# Mutating a minibinder against a NADAR domain-containing protein

The target is a NADAR domain-containing protein from Eubacteriales.

Target sequence: MVSDQHREVIDRFTGPYAFLSNFHPCRVTFYGMTFPSVEAAFQAAKCADHRDRAQFLAMTPEQAKRRGRQIRMRDDWDARKRTIMHNLLVHKFSENPDLIPKLLATGGAVLVEGNTWHDNYWGCCTCSRCGGRRGRNNLGRMLMELRADYMASYKEDGRT

Starting binder, our first reference: RRRRERATARLRGRPVRALRRENEYATLYFARFPDSGERLFLAIDRDGGIVRHPRVTPEEAAIIRAAF

Predicted complex (target, then binder):
Amino acid sequence: MVSDQHREVIDRFTGPYAFLSNFHPCRVTFYGMTFPSVEAAFQAAKCADHRDRAQFLAMTPEQAKRRGRQIRMRDDWDARKRTIMHNLLVHKFSENPDLIPKLLATGGAVLVEGNTWHDNYWGCCTCSRCGGRRGRNNLGRMLMELRADYMASYKEDGRT
Amino acid sequence: RRRRERATARLRGRPVRALRRENEYATLYFARFPDSGERLFLAIDRDGGIVRHPRVTPEEAAIIRAAF
Repeated sequence: MVSDQHREVIDRFTGPYAFLSNFHPCRVTFYGMTFPSVEAAFQAAKCADHRDRAQFLAMTPEQAKRRGRQIRMRDDWDARKRTIMHNLLVHKFSENPDLIPKLLATGGAVLVEGNTWHDNYWGCCTCSRCGGRRGRNNLGRMLMELRADYMASYKEDGRT
Repeated sequence: RRRRERATARLRGRPVRALRRENEYATLYFARFPDSGERLFLAIDRDGGIVRHPRVTPEEAAIIRAAF
């Protein structure tokens, strides 16, 4: 096995890498509605009452995150949230194709959603209490999987 | 019986080339119109749910899937 400790690491989705963040403004169509970010769509997806989803269409990611802590969450959220996030990321890149070259430009770098707000499920928290913990980095892992899929798609096109 | 990773089909009266990929969450279909370079996407999650690009109709999704 070639060790990945020699790979580049992008561990903050800010600056030139802000497009990797769920907070990045982009069109994401889900449930027949077009949300202004993955974050807004993700929080809408949590709603047990589907009538509550539309309020997220007008929210910034910050507003969506705060509102998402207040809604009644669907009973199957833990079972569905990974598939929902994956599907939202598929929509993100398919509906905003200018982001695809940016994703591919990260090459083989390890993508890590670094944060300081204790999220070790989607990312890796680097705060002093969490420091050194192995966050699951599910967001970064999904982005790297999609990067590989797009890379394969573009290579096939180039061959023919 | 093994399915191929590549297929061709016709959408909107035009040829398309498609690539099928699988990951932990879904089967992904990347379709491209060679005449324009336009790309379409379809995903079918592990529970059978269909996630498709908004410009891909259910009929078009079925055509893409059937090509494989």

Every structure and binding effect described here is computed, not measured.

## Y25Q

Here's the takeaway for Y25Q: predicted binding deteriorates. The binder's Y25 sits in a loop and rests against target R82, H86 and M142. Glutamine lacks its broad aromatic face, which may be why this variant cannot be placed reliably on the target.

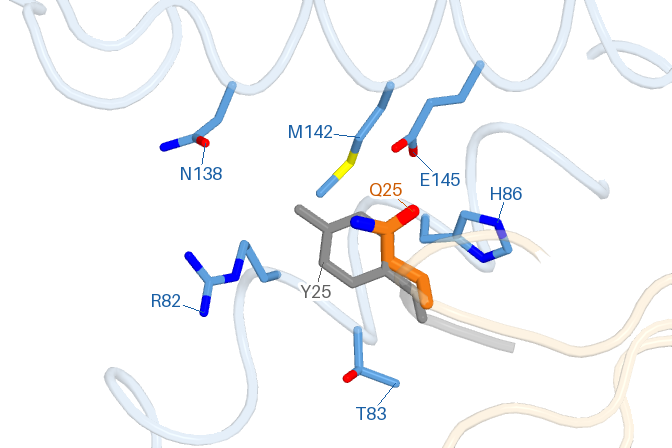
Y25Q near target R82, H86 and M142, with the old side chain gray, the new one orange and target residues blue. Here and below, any dashes link polar atoms that lie close in one sampled model; the discussion ignores those that don't recur across predictions.

## R21N and Y25I

Introducing R21N and Y25I is expected to lower binding sharply. In strand 2, the binder's R21 lies against target A152 and forms a salt bridge with D149. Asparagine removes that charge while isoleucine removes the ring at 25. The binding geometry becomes uncertain, and either loss could be responsible.

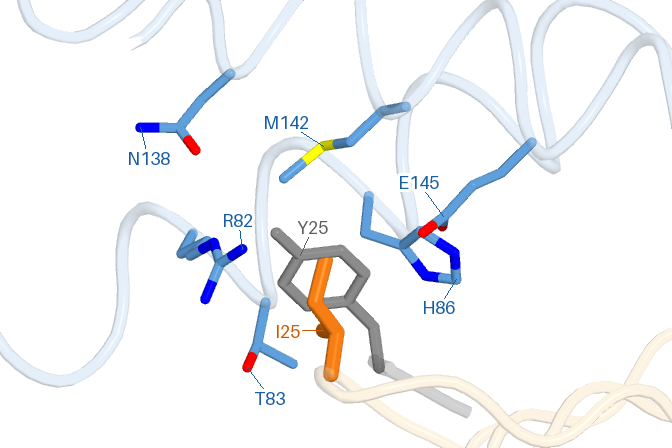
Y25I near target R82, H86 and M142.

## N23R and A26K

The N23R and A26K mutations severely compromise predicted affinity. Binder N23, in strand 2, hydrogen-bonds to target H86, which binder A26 only grazes from strand 3. Long, positive side chains may crowd this spot, though the model offers no dependable arrangement to check.

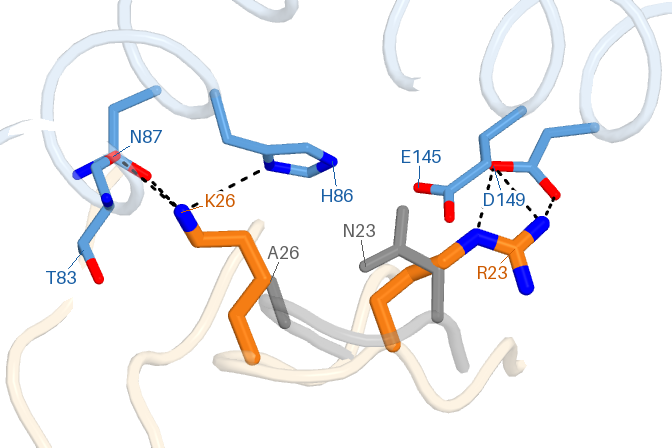
N23R and A26K near target H86, E145 and D149.

## Y25K

For Y25K, the takeaway is that predicted binding deteriorates badly. No reliable complex emerges. Lysine gives up the ring's packing and would bring a positive charge near target R82, both plausible costs.

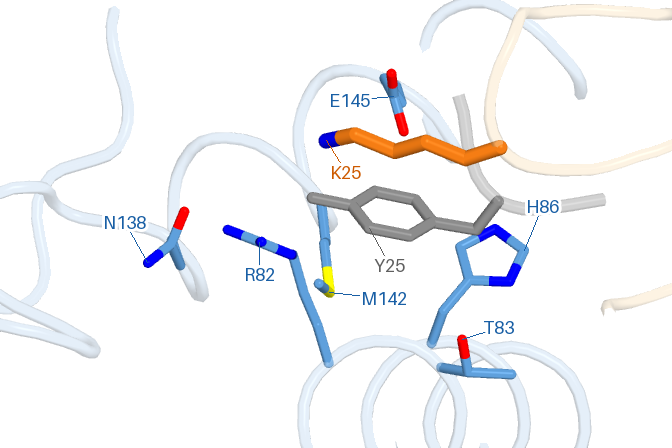
Y25K near target R82, H86 and M142.

## L19Q and Y25N

Introducing L19Q and Y25N is predicted to lower binding. Binder L19, in strand 2, lies against target S153 and E156. Both mutations replace a packing side chain with a polar amide, and the uncertain model cannot divide the blame.

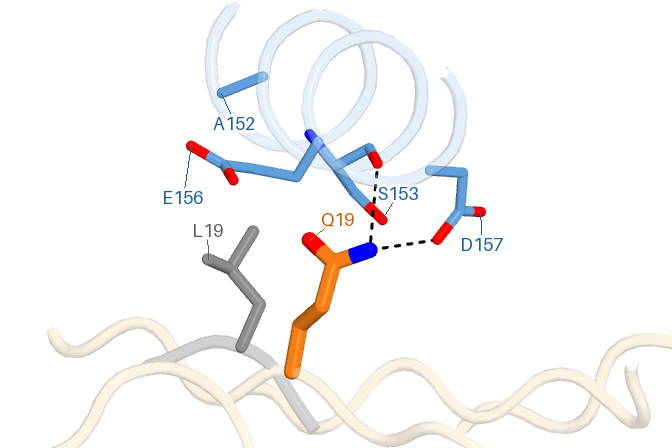
L19Q near target A152, S153 and E156.

## Y25D and F41M

The Y25D and F41M mutations heavily compromise modelled affinity, leaving the binder's placement in doubt. Aspartate could in principle pair with target R82, but is too small to cover H86 and M142 as tyrosine does. Methionine also replaces the strand 4 ring that touches target S94, so neither effect is isolated.

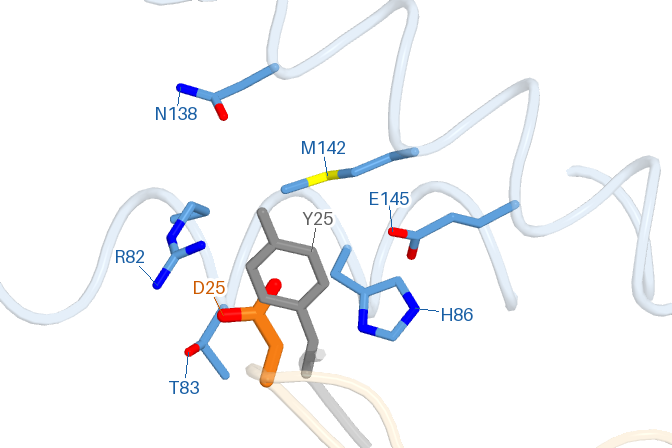
Y25D near target R82, H86 and M142.

## N23Y

The takeaway for N23Y: predicted binding deteriorates steeply. This mutation alone is enough to leave the docking unresolved. The compact asparagine's hydrogen bond to target H86 is probably hard to reproduce with a bulky ring.

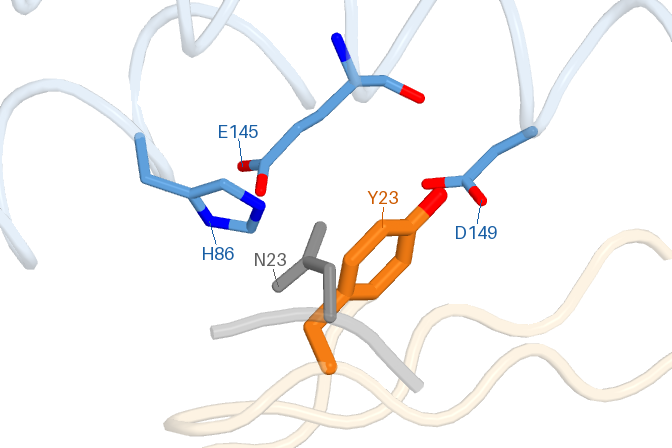
N23Y laid onto the earlier design's pose, near target H86, E145 and D149.

## R32M

Introducing R32M should, by prediction, leave binding intact. Methionine in strand 3 still touches target D157 but loses arginine's salt bridge. That charge pair seems dispensable, perhaps because binder R39 also pairs with D157. With no gain, the reference keeps R32.

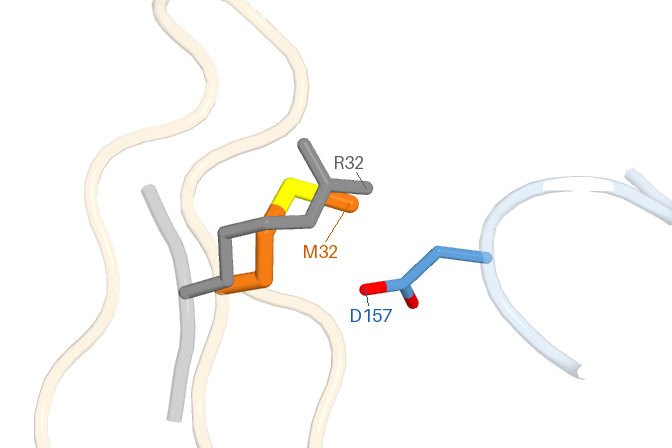
R32M beside target D157.

## L19S and N23I

The L19S and N23I mutations greatly compromise predicted affinity, and no trustworthy complex forms in the model. Serine offers less surface to target S153 and E156, and isoleucine's side chain cannot hydrogen-bond to target H86. Either may contribute.

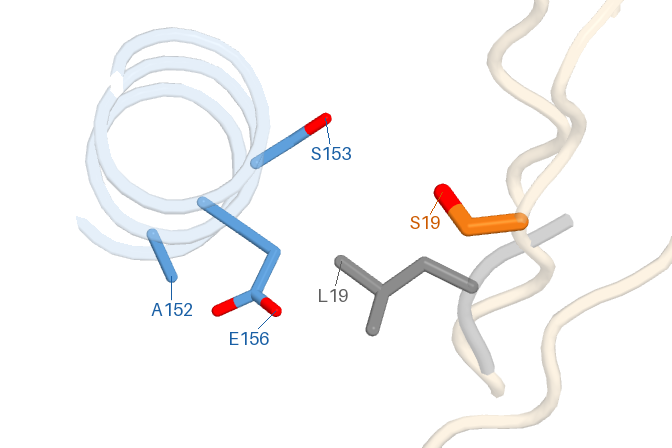
L19S near target A152, S153 and E156.

## R6V

Here's the takeaway for R6V: predicted binding improves. In strand 1, arginine forms a salt bridge with target E156 but also sits near the like charge of target R159. Valine keeps contact with E156 without that repulsion, a likely source of the gain. Binder R17 takes over the salt bridge, and binder L19 trades target E156 for A152. This variant becomes the reference.

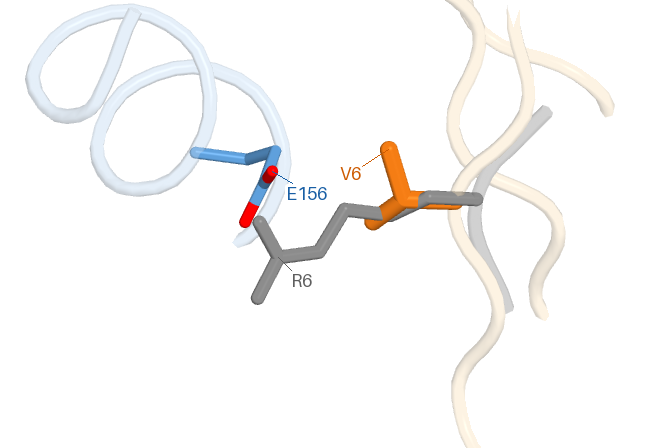
R6V beside target E156.

## Y25L and A43G

Introducing Y25L and A43G is expected to lower binding. Leucine retains target R82 and H86 but misses M142, while glycine in strand 4 loses a faint contact with target V90. Binder R21 gains a salt bridge to target E145, but binder R21, F30 and R32 each lose some packing. Poorer coverage or a more flexible strand could explain the decline.

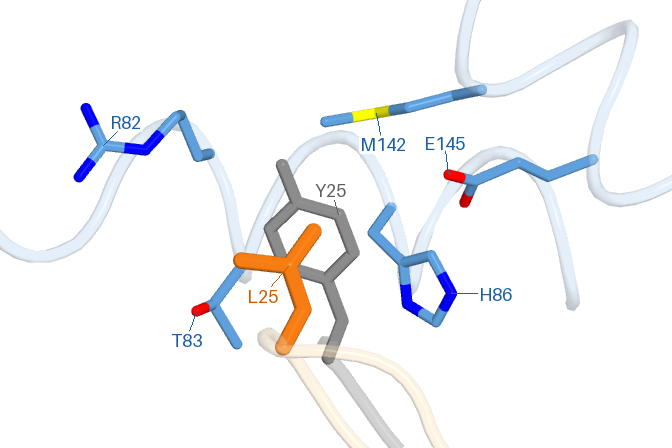
Y25L near target R82, H86 and M142.

## R4K and F41L

The R4K and F41L mutations boost predicted affinity. Lysine, in a loop, gives up a marginal contact with target A152, and leucine meets target V90 and S94 just as phenylalanine does in the reference. Binder N23 gains a hydrogen bond to target D149, but the mutated residues' own contacts do not explain the improvement. Both mutations enter the reference.

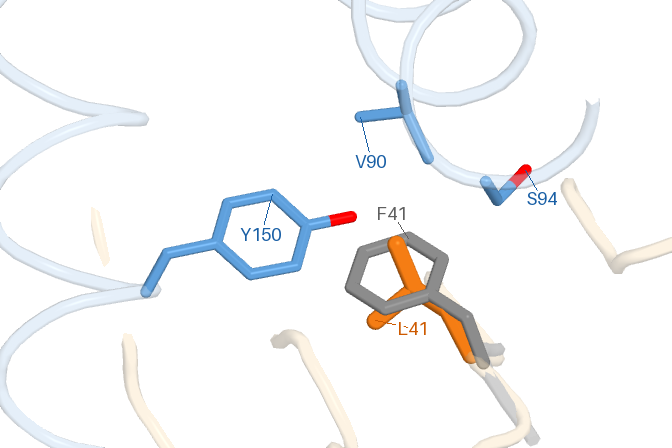
F41L near target V90, S94 and Y150.

## G49Y and R55G

For G49Y with R55G, the takeaway is that predicted binding improves. Glycine in strand 5 makes no lasting contact, whereas tyrosine lies against target F30 and N87 and hydrogen-bonds to H91. Binder loop position 55 stays clear of the target either way. The new ring is the likelier contributor, although it is not tested alone. Both mutations are kept, despite binder N23 losing its bond to target D149 and binder L41 and H53 easing away from target S94.

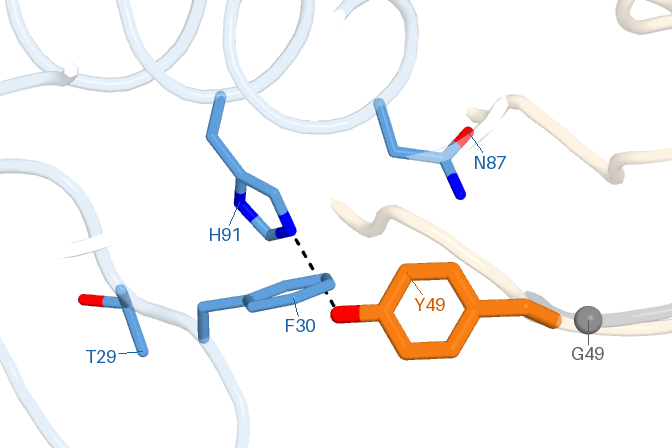
G49Y near target F30, N87 and H91.

## K4R

Introducing K4R is predicted to leave binding intact. Neither side chain holds a contact with the target. This reversal suggests that F41L accounts for the earlier gain with R4K. The reference retains K4.

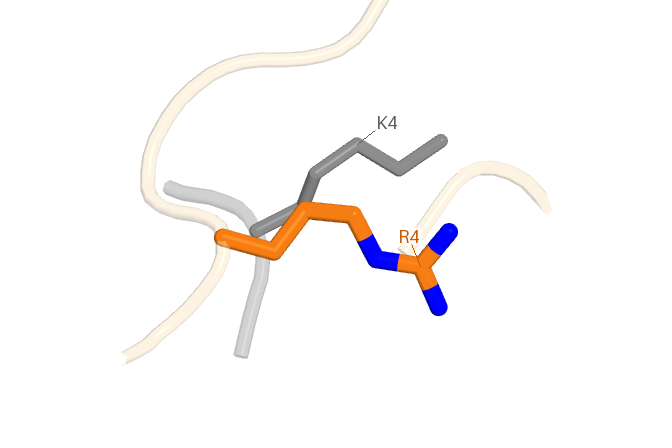
K4R, with no target residue close enough to be drawn.

## D45L

The D45L mutation strongly compromises computed affinity. In strand 4, aspartate touches target T83 and hydrogen-bonds to N87. Leucine still reaches N87 but loses both that bond and T83, and binder V51 also parts from N87. This site appears to need a polar partner.

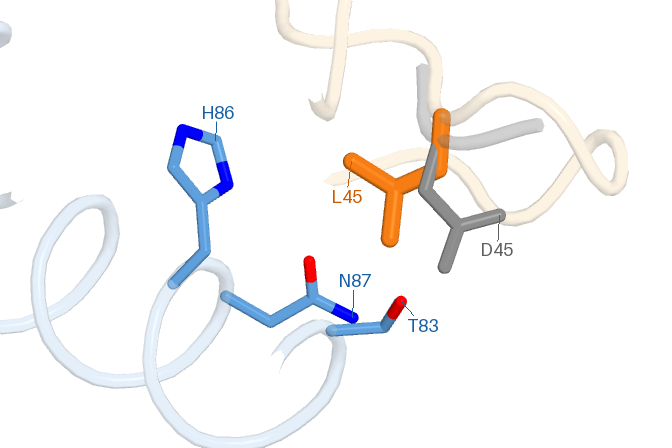
D45L near target T83, H86 and N87.

## Y25H and H53I

The takeaway for Y25H with H53I: predicted binding deteriorates. Histidine keeps target R82, H86 and M142 and adds a hydrogen bond to T83. Isoleucine, in another loop, firms up a weak contact with target S94. These contacts do not explain the decline, a reminder that a busier interface need not be a better one.

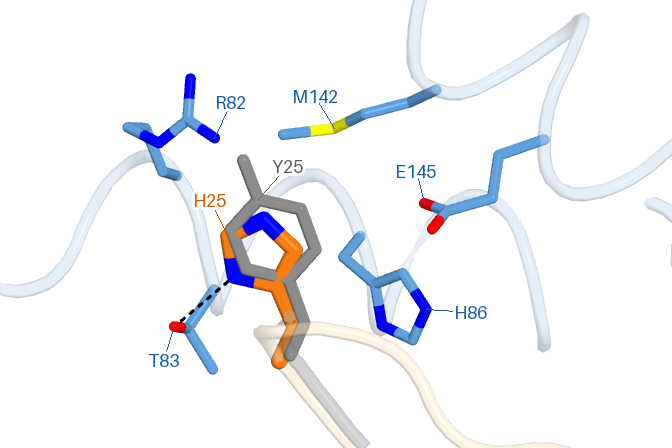
Y25H near target R82, T83, H86 and M142.

## L28Y and R39P

Introducing L28Y and R39P is expected to lower binding drastically, with no dependable docking. Binder L28, in strand 3, skims target H86, V90, L146 and D149, where tyrosine may not fit. Binder R39, in strand 4, hydrogen-bonds to target S153, touches Y154 and pairs with D157. Proline cannot supply those polar interactions and tends to disrupt strands.

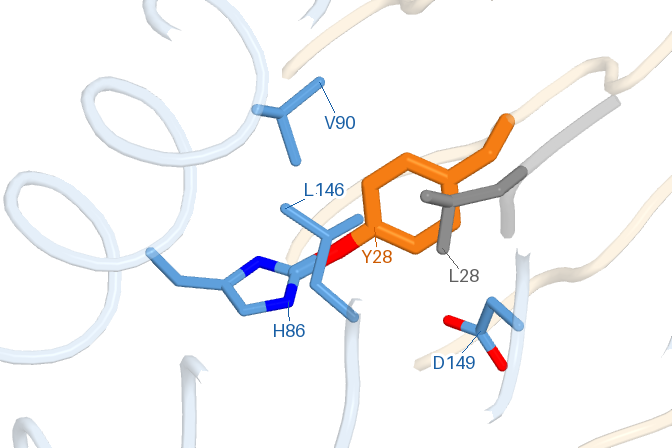
L28Y near target H86, V90, L146 and D149.

## A43S and V56M

The A43S and V56M mutations boost predicted affinity. Serine brushes target V90 as alanine does, and binder loop position 56 remains without a lasting contact. Binder L41 regains target S94 while binder V51 loses target N87. These small shifts leave the gain unexplained. Both mutations join the reference.

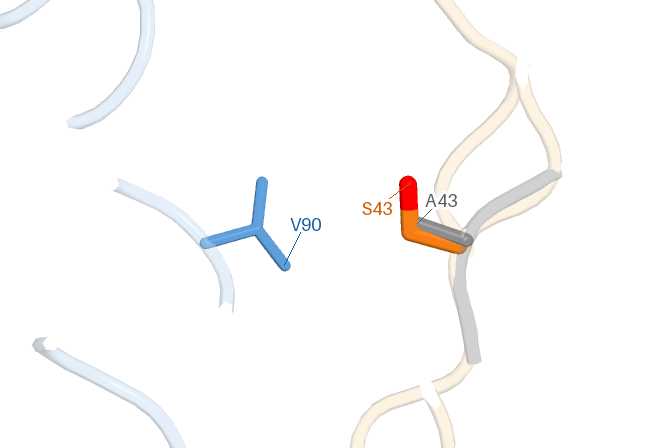
A43S beside target V90.

## The resulting design

The best design carries R4K, R6V, F41L, A43S, G49Y, R55G and V56M. It is predicted to bind far better than the start, with a confidently modelled interface.

Final binder: RRRKEVATARLRGRPVRALRRENEYATLYFARFPDSGERLLLSIDRDGYIVRHPGMTPEEAAIIRAAF

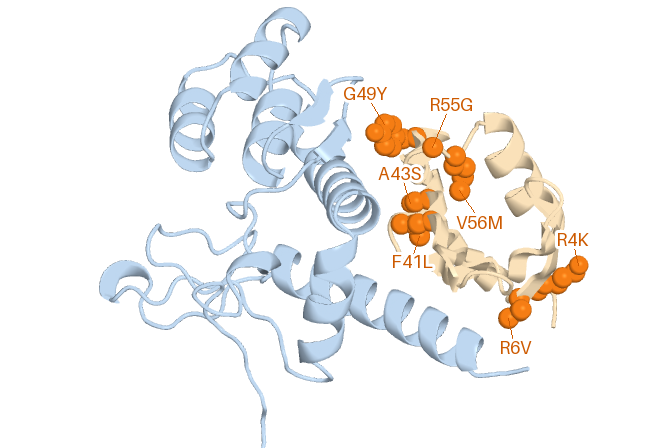
The final complex, with the target pale blue, the binder pale orange and side chains that differ from the start as orange spheres.

## What this target wants from a binder

The predictions favor strands and loops that lay both aromatic and polar side chains across the target's helices. Keep tyrosine at binder position 25, against target R82, H86 and M142: every variant replacing it fares worse, though most carry another mutation. Keep compact hydrogen-bonding residues at binder N23 and D45, facing target H86 and N87.

The favored design also places tyrosine at 49 against target F30, N87 and H91, leucine at 41 against target V90 and S94, and valine at 6 against target E156. Binder L19 and F30 cover the region around target S153. Binder R21, R39 and D47 pair with target D149, D157 and R80, respectively, although none is tested alone. The charge at binder position 32 appears optional.

The predictions argue against bulk at binder position 23, a hydrophobic replacement at 45 and positive charge near target R159. Proline at 39 and a larger ring at 28 are suspect, but are only tried together.